The target is a DNA mismatch repair protein from Microbacterium, or possibly one domain of it.

Target sequence: MNALITQPLEITVHHHEIIRGVGAGLWRVTDHRSFVLGNIQALPESLGVRYHAMRFHPPTATFRSVGAFWSPDEALLCLRHSR

Starting binder sequence: NNFNAAGLPGYKSFEDLSPEGKREAKKLAREYQALREKQHTVIVTMKDKKKKRKKLKKIKKKLEKLRIKVKKVGFGDLLLVINKAIEEIDAVLA

Predicted structure:
């Protein structure tokens, strides 16, 4: 029996989005109506952990990179405003 | 402290800004991102402590000027991340 171990993404800005861990360094972001906005992916890079915002494209069921940031807050705000 | 968005006079979501406010907010966000990249690079890569502190003080001044413009536009989300960026610099300078 495997339980999904959820590590909270450190979001400090006010938000209504629901953020759920879906893998190592991977979080799904949904709006208050339960539609998927996208994912935030934390990747190690040469200057530290980089947070990639990946917008969900419903017609193809794919995720498209829309920005990379040094904080989770910035990545969330990117997804919020990239619609 | 239990702040809500309505407790910050003049602050709006991006969608509620006027067309001119949206254009200005996008410009300010790009300026912020450029400063944030410089800030992060300086914090992580500069070895000379004196030069690092001098450069972070200059970046902080630019962030403070940008913060004034963001407050005038009323884009609350950008204000919050600018405050966090300044907080990070202050922690390094402490």
């Amino acid at each position: 029996m495997n339980a999904l171990i959820t590590q909270p993404l450190e979001i400090t800005v006010h938000h209504h989005e629901i953020i759920r861990g879906v893998g190592a360094g991977l979080w799904r972001v949904t709006d208050h109506r339960s539609f998927v906005l996208g994912n935030i992916q934390a990747l190690p890079e040469s200057l530290g952990v980089r947070y990639h915002a990946m917008r969900f494209h419903p017609p193809t069921a794919t995720f498209r990179s829309v920005g990379a940031f040094w904080s989770p807050d910035e990545a969330l705000l990117c997804l919020r405003h990239s619609r | 402290n239990n702040f809500n968005a309505a407790g910050l006079p003049g602050y709006k979501s991006f969608e509620d800004l006027s067309p001119e406010g949206k254009r200005e907010a996008k410009k300010l966000a790009r300026e912020y991102q450029a400063l944030r990249e410089k800030q992060h690079t300086v914090i992580v890569t500069m070895k000379d402590k004196k030069k690092k502190r001098k450069k972070l003080k200059k970046i902080k001044k630019k962030l403070e000027k940008l913060r004034i413009k963001v407050k005038k536009v009323g884009f609350g989300d950008l204000l919050l991340v600018i405050n966090k960026a300044i907080e990070e610099i202050d922690a390094v300078l402490a």

All structures and outcomes described here are computed predictions, not experimental measurements.

## Design 1: T45E+F75I

With the starting binder as the baseline, what's the predicted binding outcome of T45E+F75I?

No meaningful shift. In the binder's first helix, T45 only grazes target L47, whereas the longer glutamate rests against it. In a binder loop, F75 lies against target H81, a contact that isoleucine fails to hold. Binder V81 also picks up target L77. Gains and losses may cancel, and neither edit is kept.

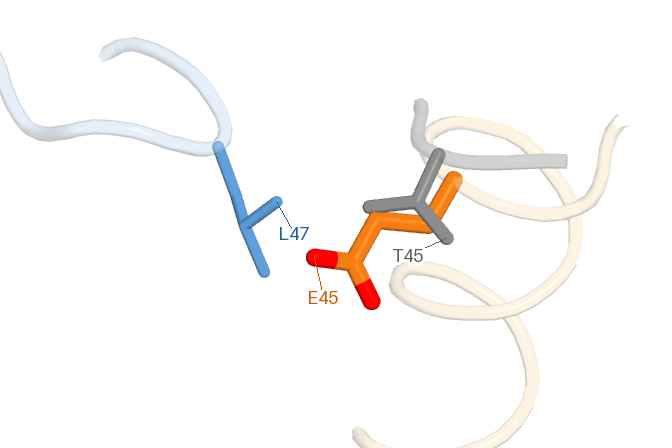
T45E beside target L47, with the old side chain in gray, the new one in orange and the target's residues in blue. Each close-up shows one of several predicted models, with close polar atoms joined by dashes; the description keeps to bonds found in a majority of the models.

## Design 2: H40V

Is the H40V variant predicted to be a weaker or stronger partner for the target?

Weaker, it appears. H40, in the binder's first helix, hydrogen-bonds to the backbone of target L47 and packs against target W70. Valine still meets W70, but its side chain cannot form a hydrogen bond. The binder shifts, bringing its R36 against W70 too. The lost bond plausibly explains the setback, and H40 stays.

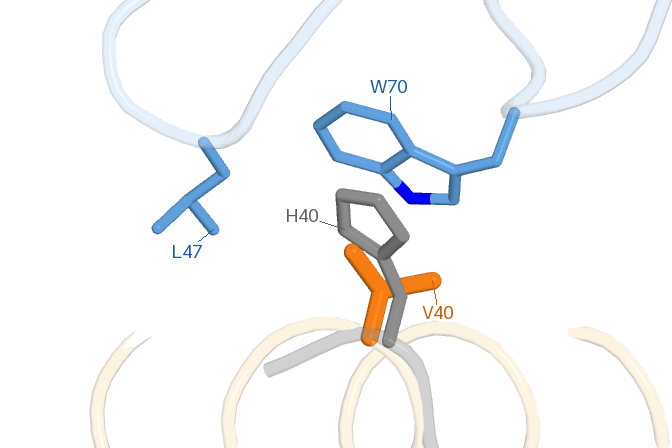
H40V with target L47 and W70.

## Design 3: H40L

Is H40L harmful or helpful to predicted binding?

Very harmful, apparently. Leucine is closer to histidine in size than valine is, but it is equally unable to hydrogen-bond to the backbone of target L47. This variant cannot be placed reliably on the target, so its contacts are unknown. Hydrophobic bulk alone seems a poor substitute for histidine, and the baseline stands.

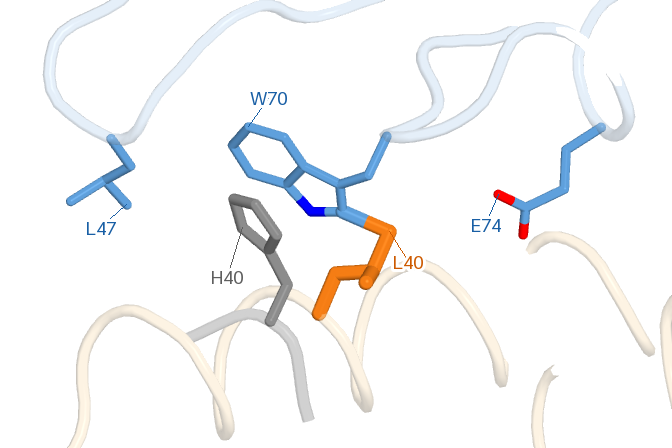
H40L with target L47, W70 and E74.

## Design 4: E37V

What does E37V do to modelled binding?

It brings a large reduction. E37, in the binder's first helix, forms a salt bridge with target R50 and a hydrogen bond with target W70. Valine's short, nonpolar side chain can make neither, and no dependable binding arrangement emerges. The glutamate probably helps fix the helix against the target, and it is retained.

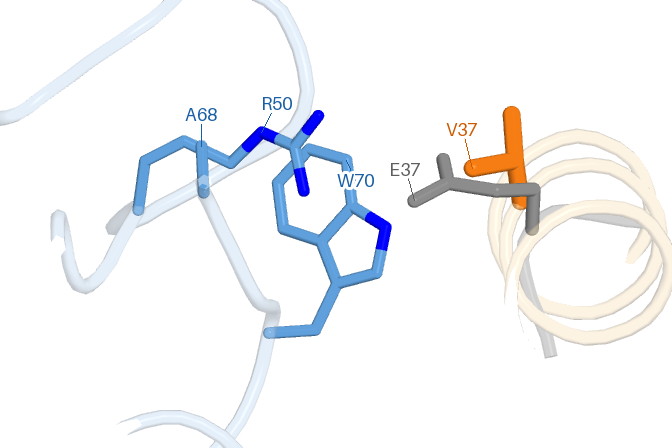
E37V with target R50, A68 and W70.

## Design 5: V44L

Does V44L make the binder a weaker or stronger predicted partner?

Weaker, it appears. Both valine and leucine at this first-helix position pack against target L47, and the variant even adds a hydrogen bond from binder Q33 to the backbone of target A68. The contacts do not explain the decline, though the larger side chain may fit less comfortably. The baseline keeps V44.

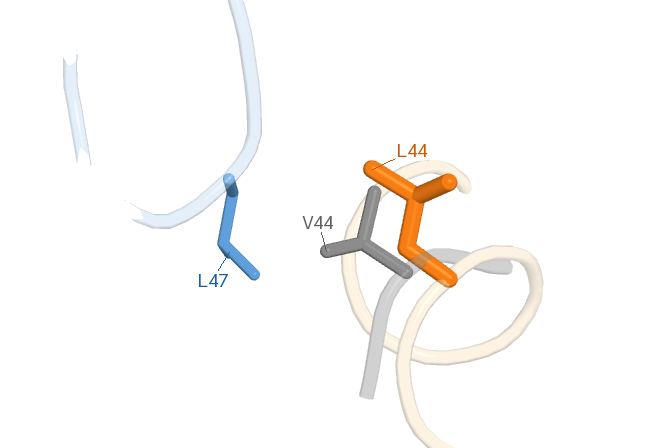
V44L beside target L47.

## Design 6: F14Y+Y32F

Is F14Y+Y32F expected to harm or help binding?

It helps, apparently. Binder loop residue 14 gains a hydroxyl and stays against target H81. Residue 32, in the binder's first helix, loses its hydroxyl and its hydrogen bond to target E74, although the ring still rests on E74. That bond seems dispensable, but the contacts show neither why the pair helps nor which edit is responsible. Both enter the baseline.

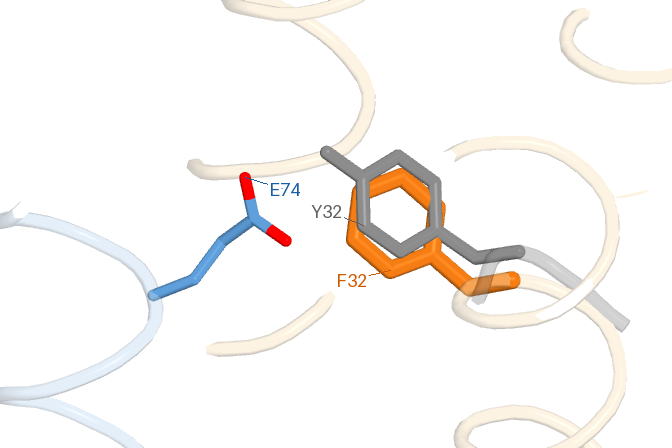
Y32F beside target E74.

## Design 7: L80F

What's the computed binding outcome of L80F?

An improvement. L80, in the binder's third helix, packs against target V13, while phenylalanine reaches both V13 and its neighbor T12. The broad ring probably covers this target loop more fully, shielding more nonpolar surface from water. L80F is carried forward.

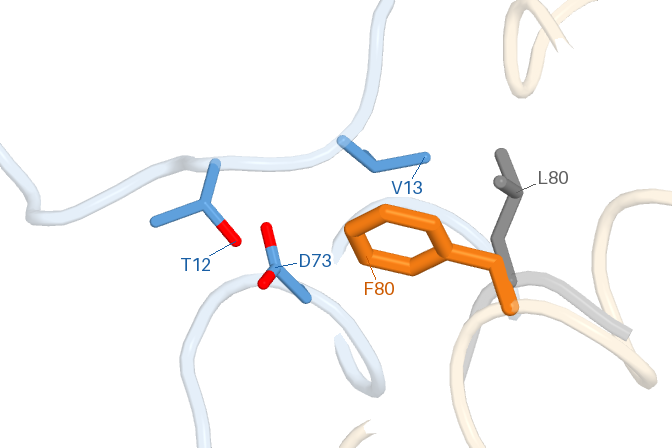
L80F with target T12, V13 and D73.

## Design 8: F80I

Is the F80I variant a weaker or stronger partner in the prediction?

Weaker, it appears. Isoleucine holds on to target V13 but gives up the packing against target T12. New hydrogen bonds, from binder Q33 to the backbone of target A68 and from binder K84 to T12, do not make up the difference. With leucine and isoleucine both trailing phenylalanine, the ring's reach seems to matter. F80 remains.

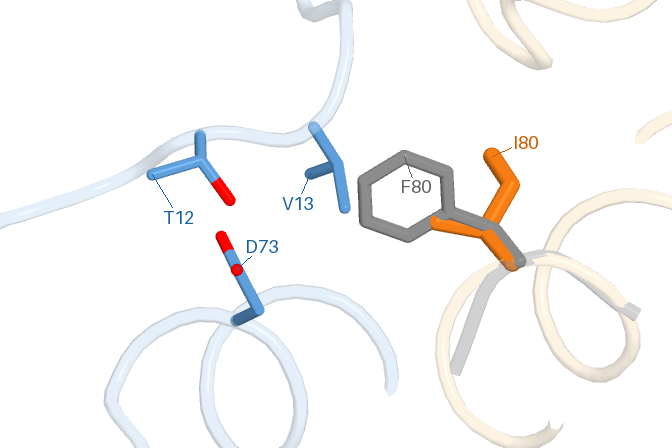
F80I with target T12, V13 and D73.

## Design 9: H40M

Is H40M harmful or helpful to modelled binding?

Very harmful, apparently. Flexible methionine preserves the packing against target W70, which binder R36 now also touches, but the hydrogen bond to the backbone of target L47 is gone. Valine, leucine and methionine all fall short here, suggesting that the site needs histidine's combination of a flat ring and a polar nitrogen. The edit is dropped.

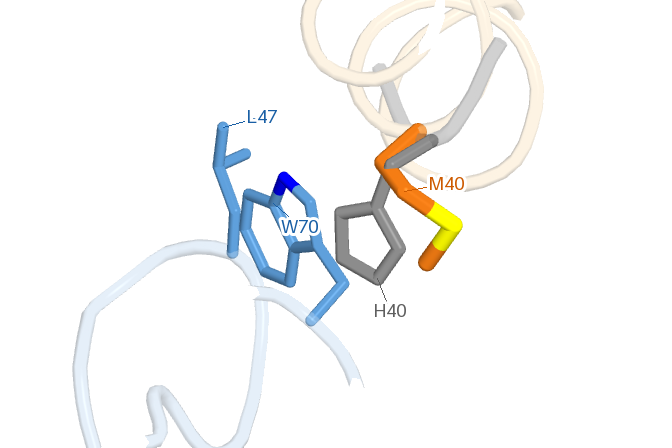
H40M with target L47 and W70.

## Design 10: F75Y

What's the predicted effect of F75Y on binding?

An improvement. Tyrosine keeps this binder loop's ring against target H81 and adds a hydrogen bond to it. The binder also repositions: its K26 packs against H81 and bonds to that residue's backbone, while its Q33 bonds to the backbone of target A68. In exchange, binder D77 lets go of H81, and binder V81 leaves target E74. The benefit may come from the new hydroxyl, the rearrangement or both. F75Y joins the baseline.

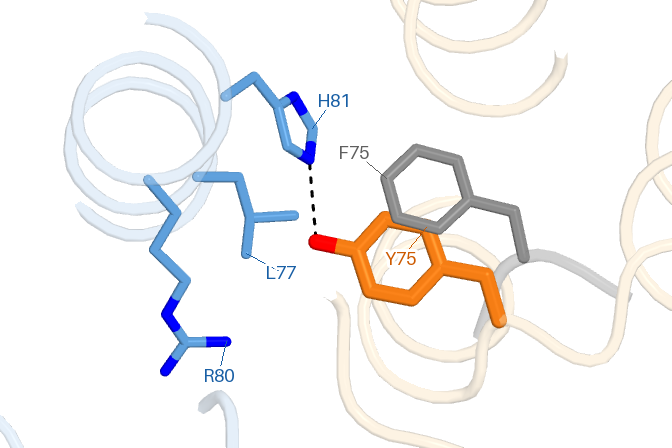
F75Y with target L77, R80 and H81.

## Design 11: Y14F

Is the Y14F variant expected to be a weaker or stronger partner?

Apparently neither. Either ring at binder position 14 lies against target H81, so the hydroxyl seems to add little. Because this reverses half of design 6, it hints that Y32F supplies that earlier gain, although the binder has since changed elsewhere. The baseline keeps Y14.

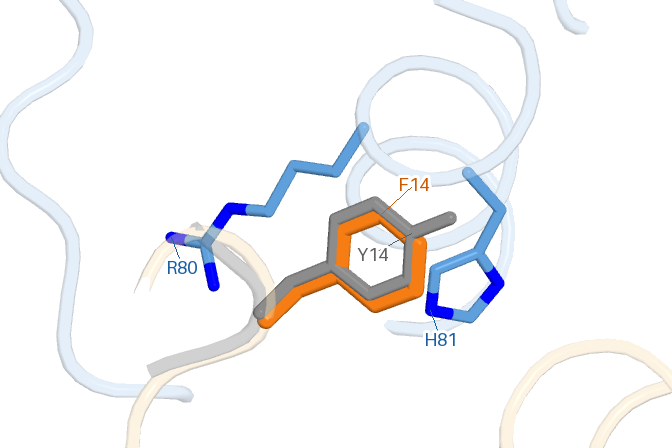
Y14F with target R80 and H81.

## Design 12: N2L+Q33N

Is N2L+Q33N harmful or helpful to computed binding?

Helpful, apparently. Binder loop residue 2 has no lasting contact with the target before or after. In the first helix, shortening Q33 to asparagine preserves packing against target F69 and trades a hydrogen bond to the backbone of target A68 for one to target E74.

Elsewhere, binder T45 settles against target L47, binder Y75 hydrogen-bonds to target R80, and binder V81 meets target V13. Its location makes Q33N the likelier cause, but neither edit is tested alone. Both are carried forward.

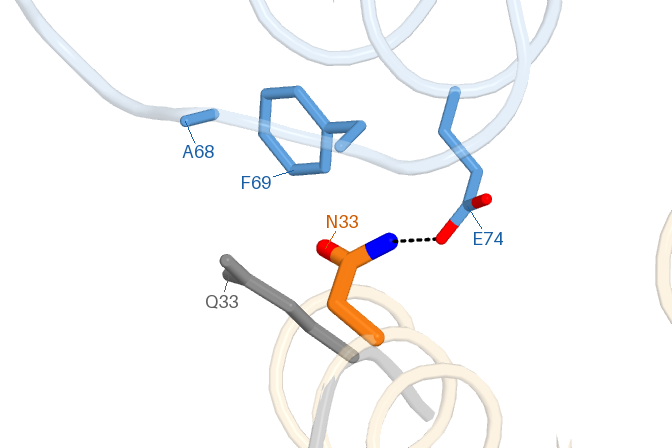
Q33N with target A68, F69 and E74.

## Design 13: K84H

What's the modelled binding outcome of K84H?

A large reduction. In the baseline, K84 extends from the binder's third helix to form a hydrogen bond with target T12 and a salt bridge with target D73. Histidine, shorter and mostly uncharged at neutral pH, makes no persistent contact with the target. Lysine's length and positive charge probably both count, and K84 stays.

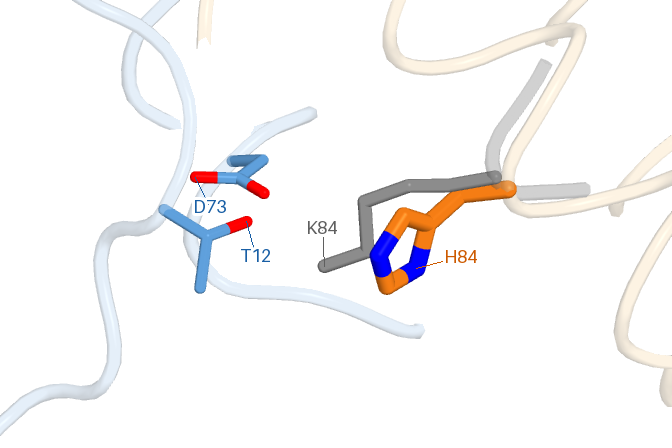
K84H with target T12 and D73.

## Design 14: Y14D+D77N

Does Y14D+D77N give a weaker or stronger predicted partner for the target?

Much weaker, it appears. Binder Y14 lies against target R80 and H81, whereas aspartate reaches only H81. In the third helix, binder D77 touches target V13 and forms a salt bridge with R80. Neutral asparagine instead packs against target L77 and H81 and hydrogen-bonds to R80 and H81.

The binder shifts, and although its V81 regains target E74, its K26 loses H81 and its N33 loses target F69. The missing ring, the missing salt bridge or both could be responsible. Neither edit is kept.

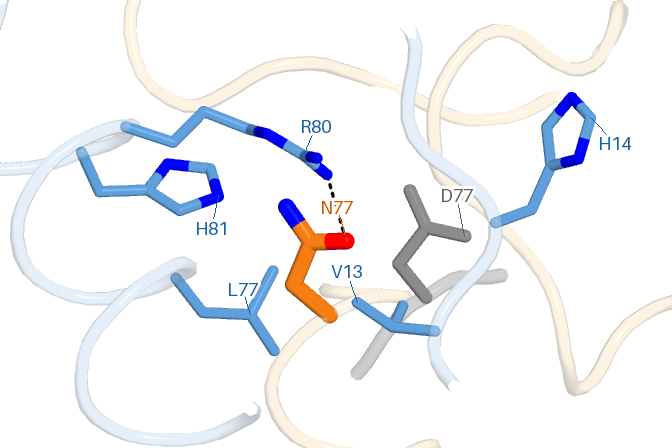
D77N with target V13, H14, L77, R80 and H81.

## Design 15: G7Y

Is G7Y predicted to be harmful or helpful?

Neither, apparently. G7, in a binder loop, only brushes target H14, and tyrosine supplies a ring that packs against it. The added contact brings no clear benefit, perhaps because it is offset by the cost of replacing a flexible glycine. The baseline is unchanged.

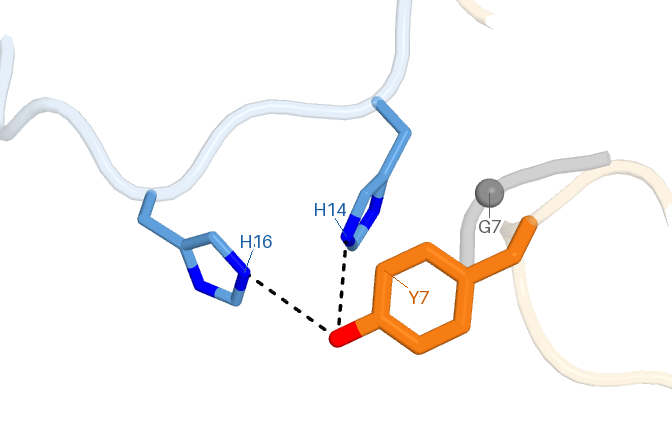
G7Y with target H14 and H16.

## Design 16: R36A+E37P

What happens to predicted binding with R36A+E37P?

It drops sharply. In the baseline's first helix, R36 packs against target E74 and forms a salt bridge with it, while E37 engages target R50 and W70. The edits remove both charges, and proline may also distort the helix. The variant has no trustworthy placement on the target. The result agrees with design 4, but leaves the separate cost of R36A unknown. Both edits are discarded.

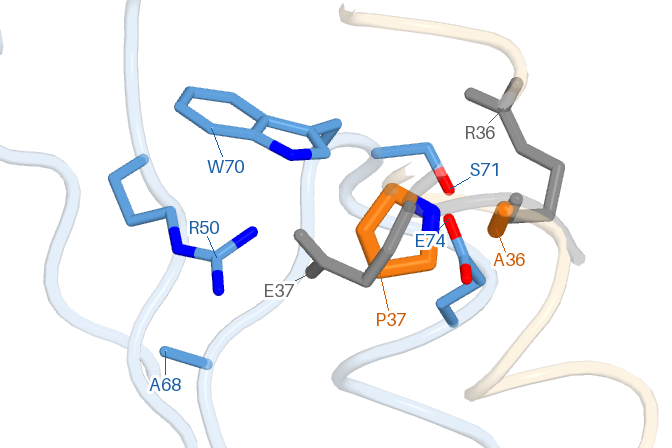
R36A+E37P, with the variant laid onto the earlier design's pose, beside target R50, A68, W70, S71 and E74.

## Design 17: Y14Q

Is the Y14Q variant modelled as a weaker or stronger partner?

Weaker, it appears. Glutamine in this binder loop still touches target H81 but loses tyrosine's contact with target R80. As in design 14, binder K26 parts from H81 and binder N33 from target F69. Binder D77 gains target L77 and a hydrogen bond to H81, and binder V81 gains target E74, yet these do not compensate. Since phenylalanine is tolerated here, an aromatic ring seems to be the useful feature. Y14 is retained.

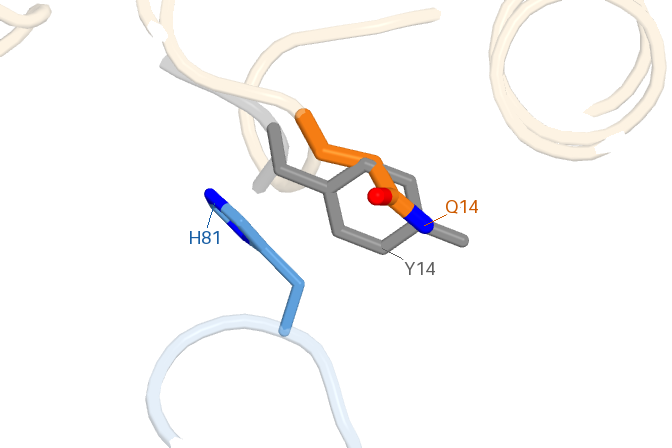
Y14Q beside target H81, with the old binder laid onto the new pose.

## What the target wants from a binder

The best binder overall is design 12, which carries N2L+F14Y+Y32F+Q33N+F75Y+L80F. It is predicted to be a far better partner than the starting binder, and its interface is modelled with confidence.

Final binder sequence: NLFNAAGLPGYKSYEDLSPEGKREAKKLAREFNALREKQHTVIVTMKDKKKKRKKLKKIKKKLEKLRIKVKKVGYGDLLFVINKAIEEIDAVLA

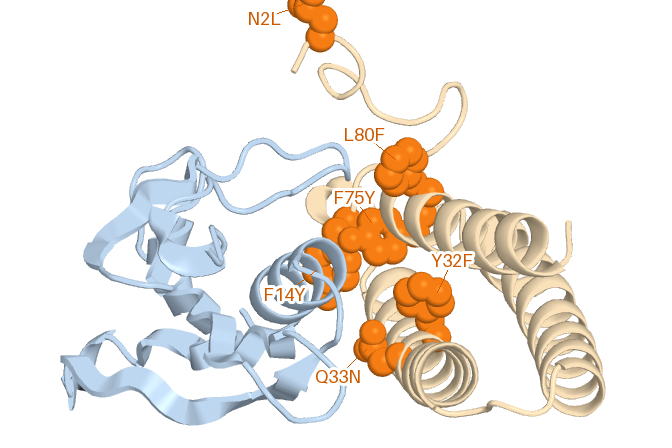
The whole final complex, with the target in pale blue, the binder in pale orange and the side chains that differ from the start as orange spheres.

Along the binder's first helix, the predictions favor specific polar side chains: glutamate at 37 for target R50 and W70, and histidine at 40 for W70 and the backbone of target L47. Valine suits position 44, against L47, better than leucine does. Binder F32, N33 and R36 gather around target E74, although each is edited only as part of a pair.

In the third helix, the predictions favor phenylalanine at 80 to cover target T12 and V13, and a long, positive lysine at 84 to reach T12 and target D73. Around target R80 and H81, they favor an aromatic ring at binder position 14 and a tyrosine at 75 that can both pack and hydrogen-bond. Keeping binder D77 for its salt bridge to R80 looks prudent, though its contribution is not isolated.

The predictions argue against nonpolar replacements at binder positions 37 and 40, smaller aliphatic side chains at 80, histidine at 84 and loss of the ring at 14. Extra contact alone, as at position 7, need not help. The single edits they favor extend an existing contact while leaving the charged and polar anchors at 37, 40 and 84 in place.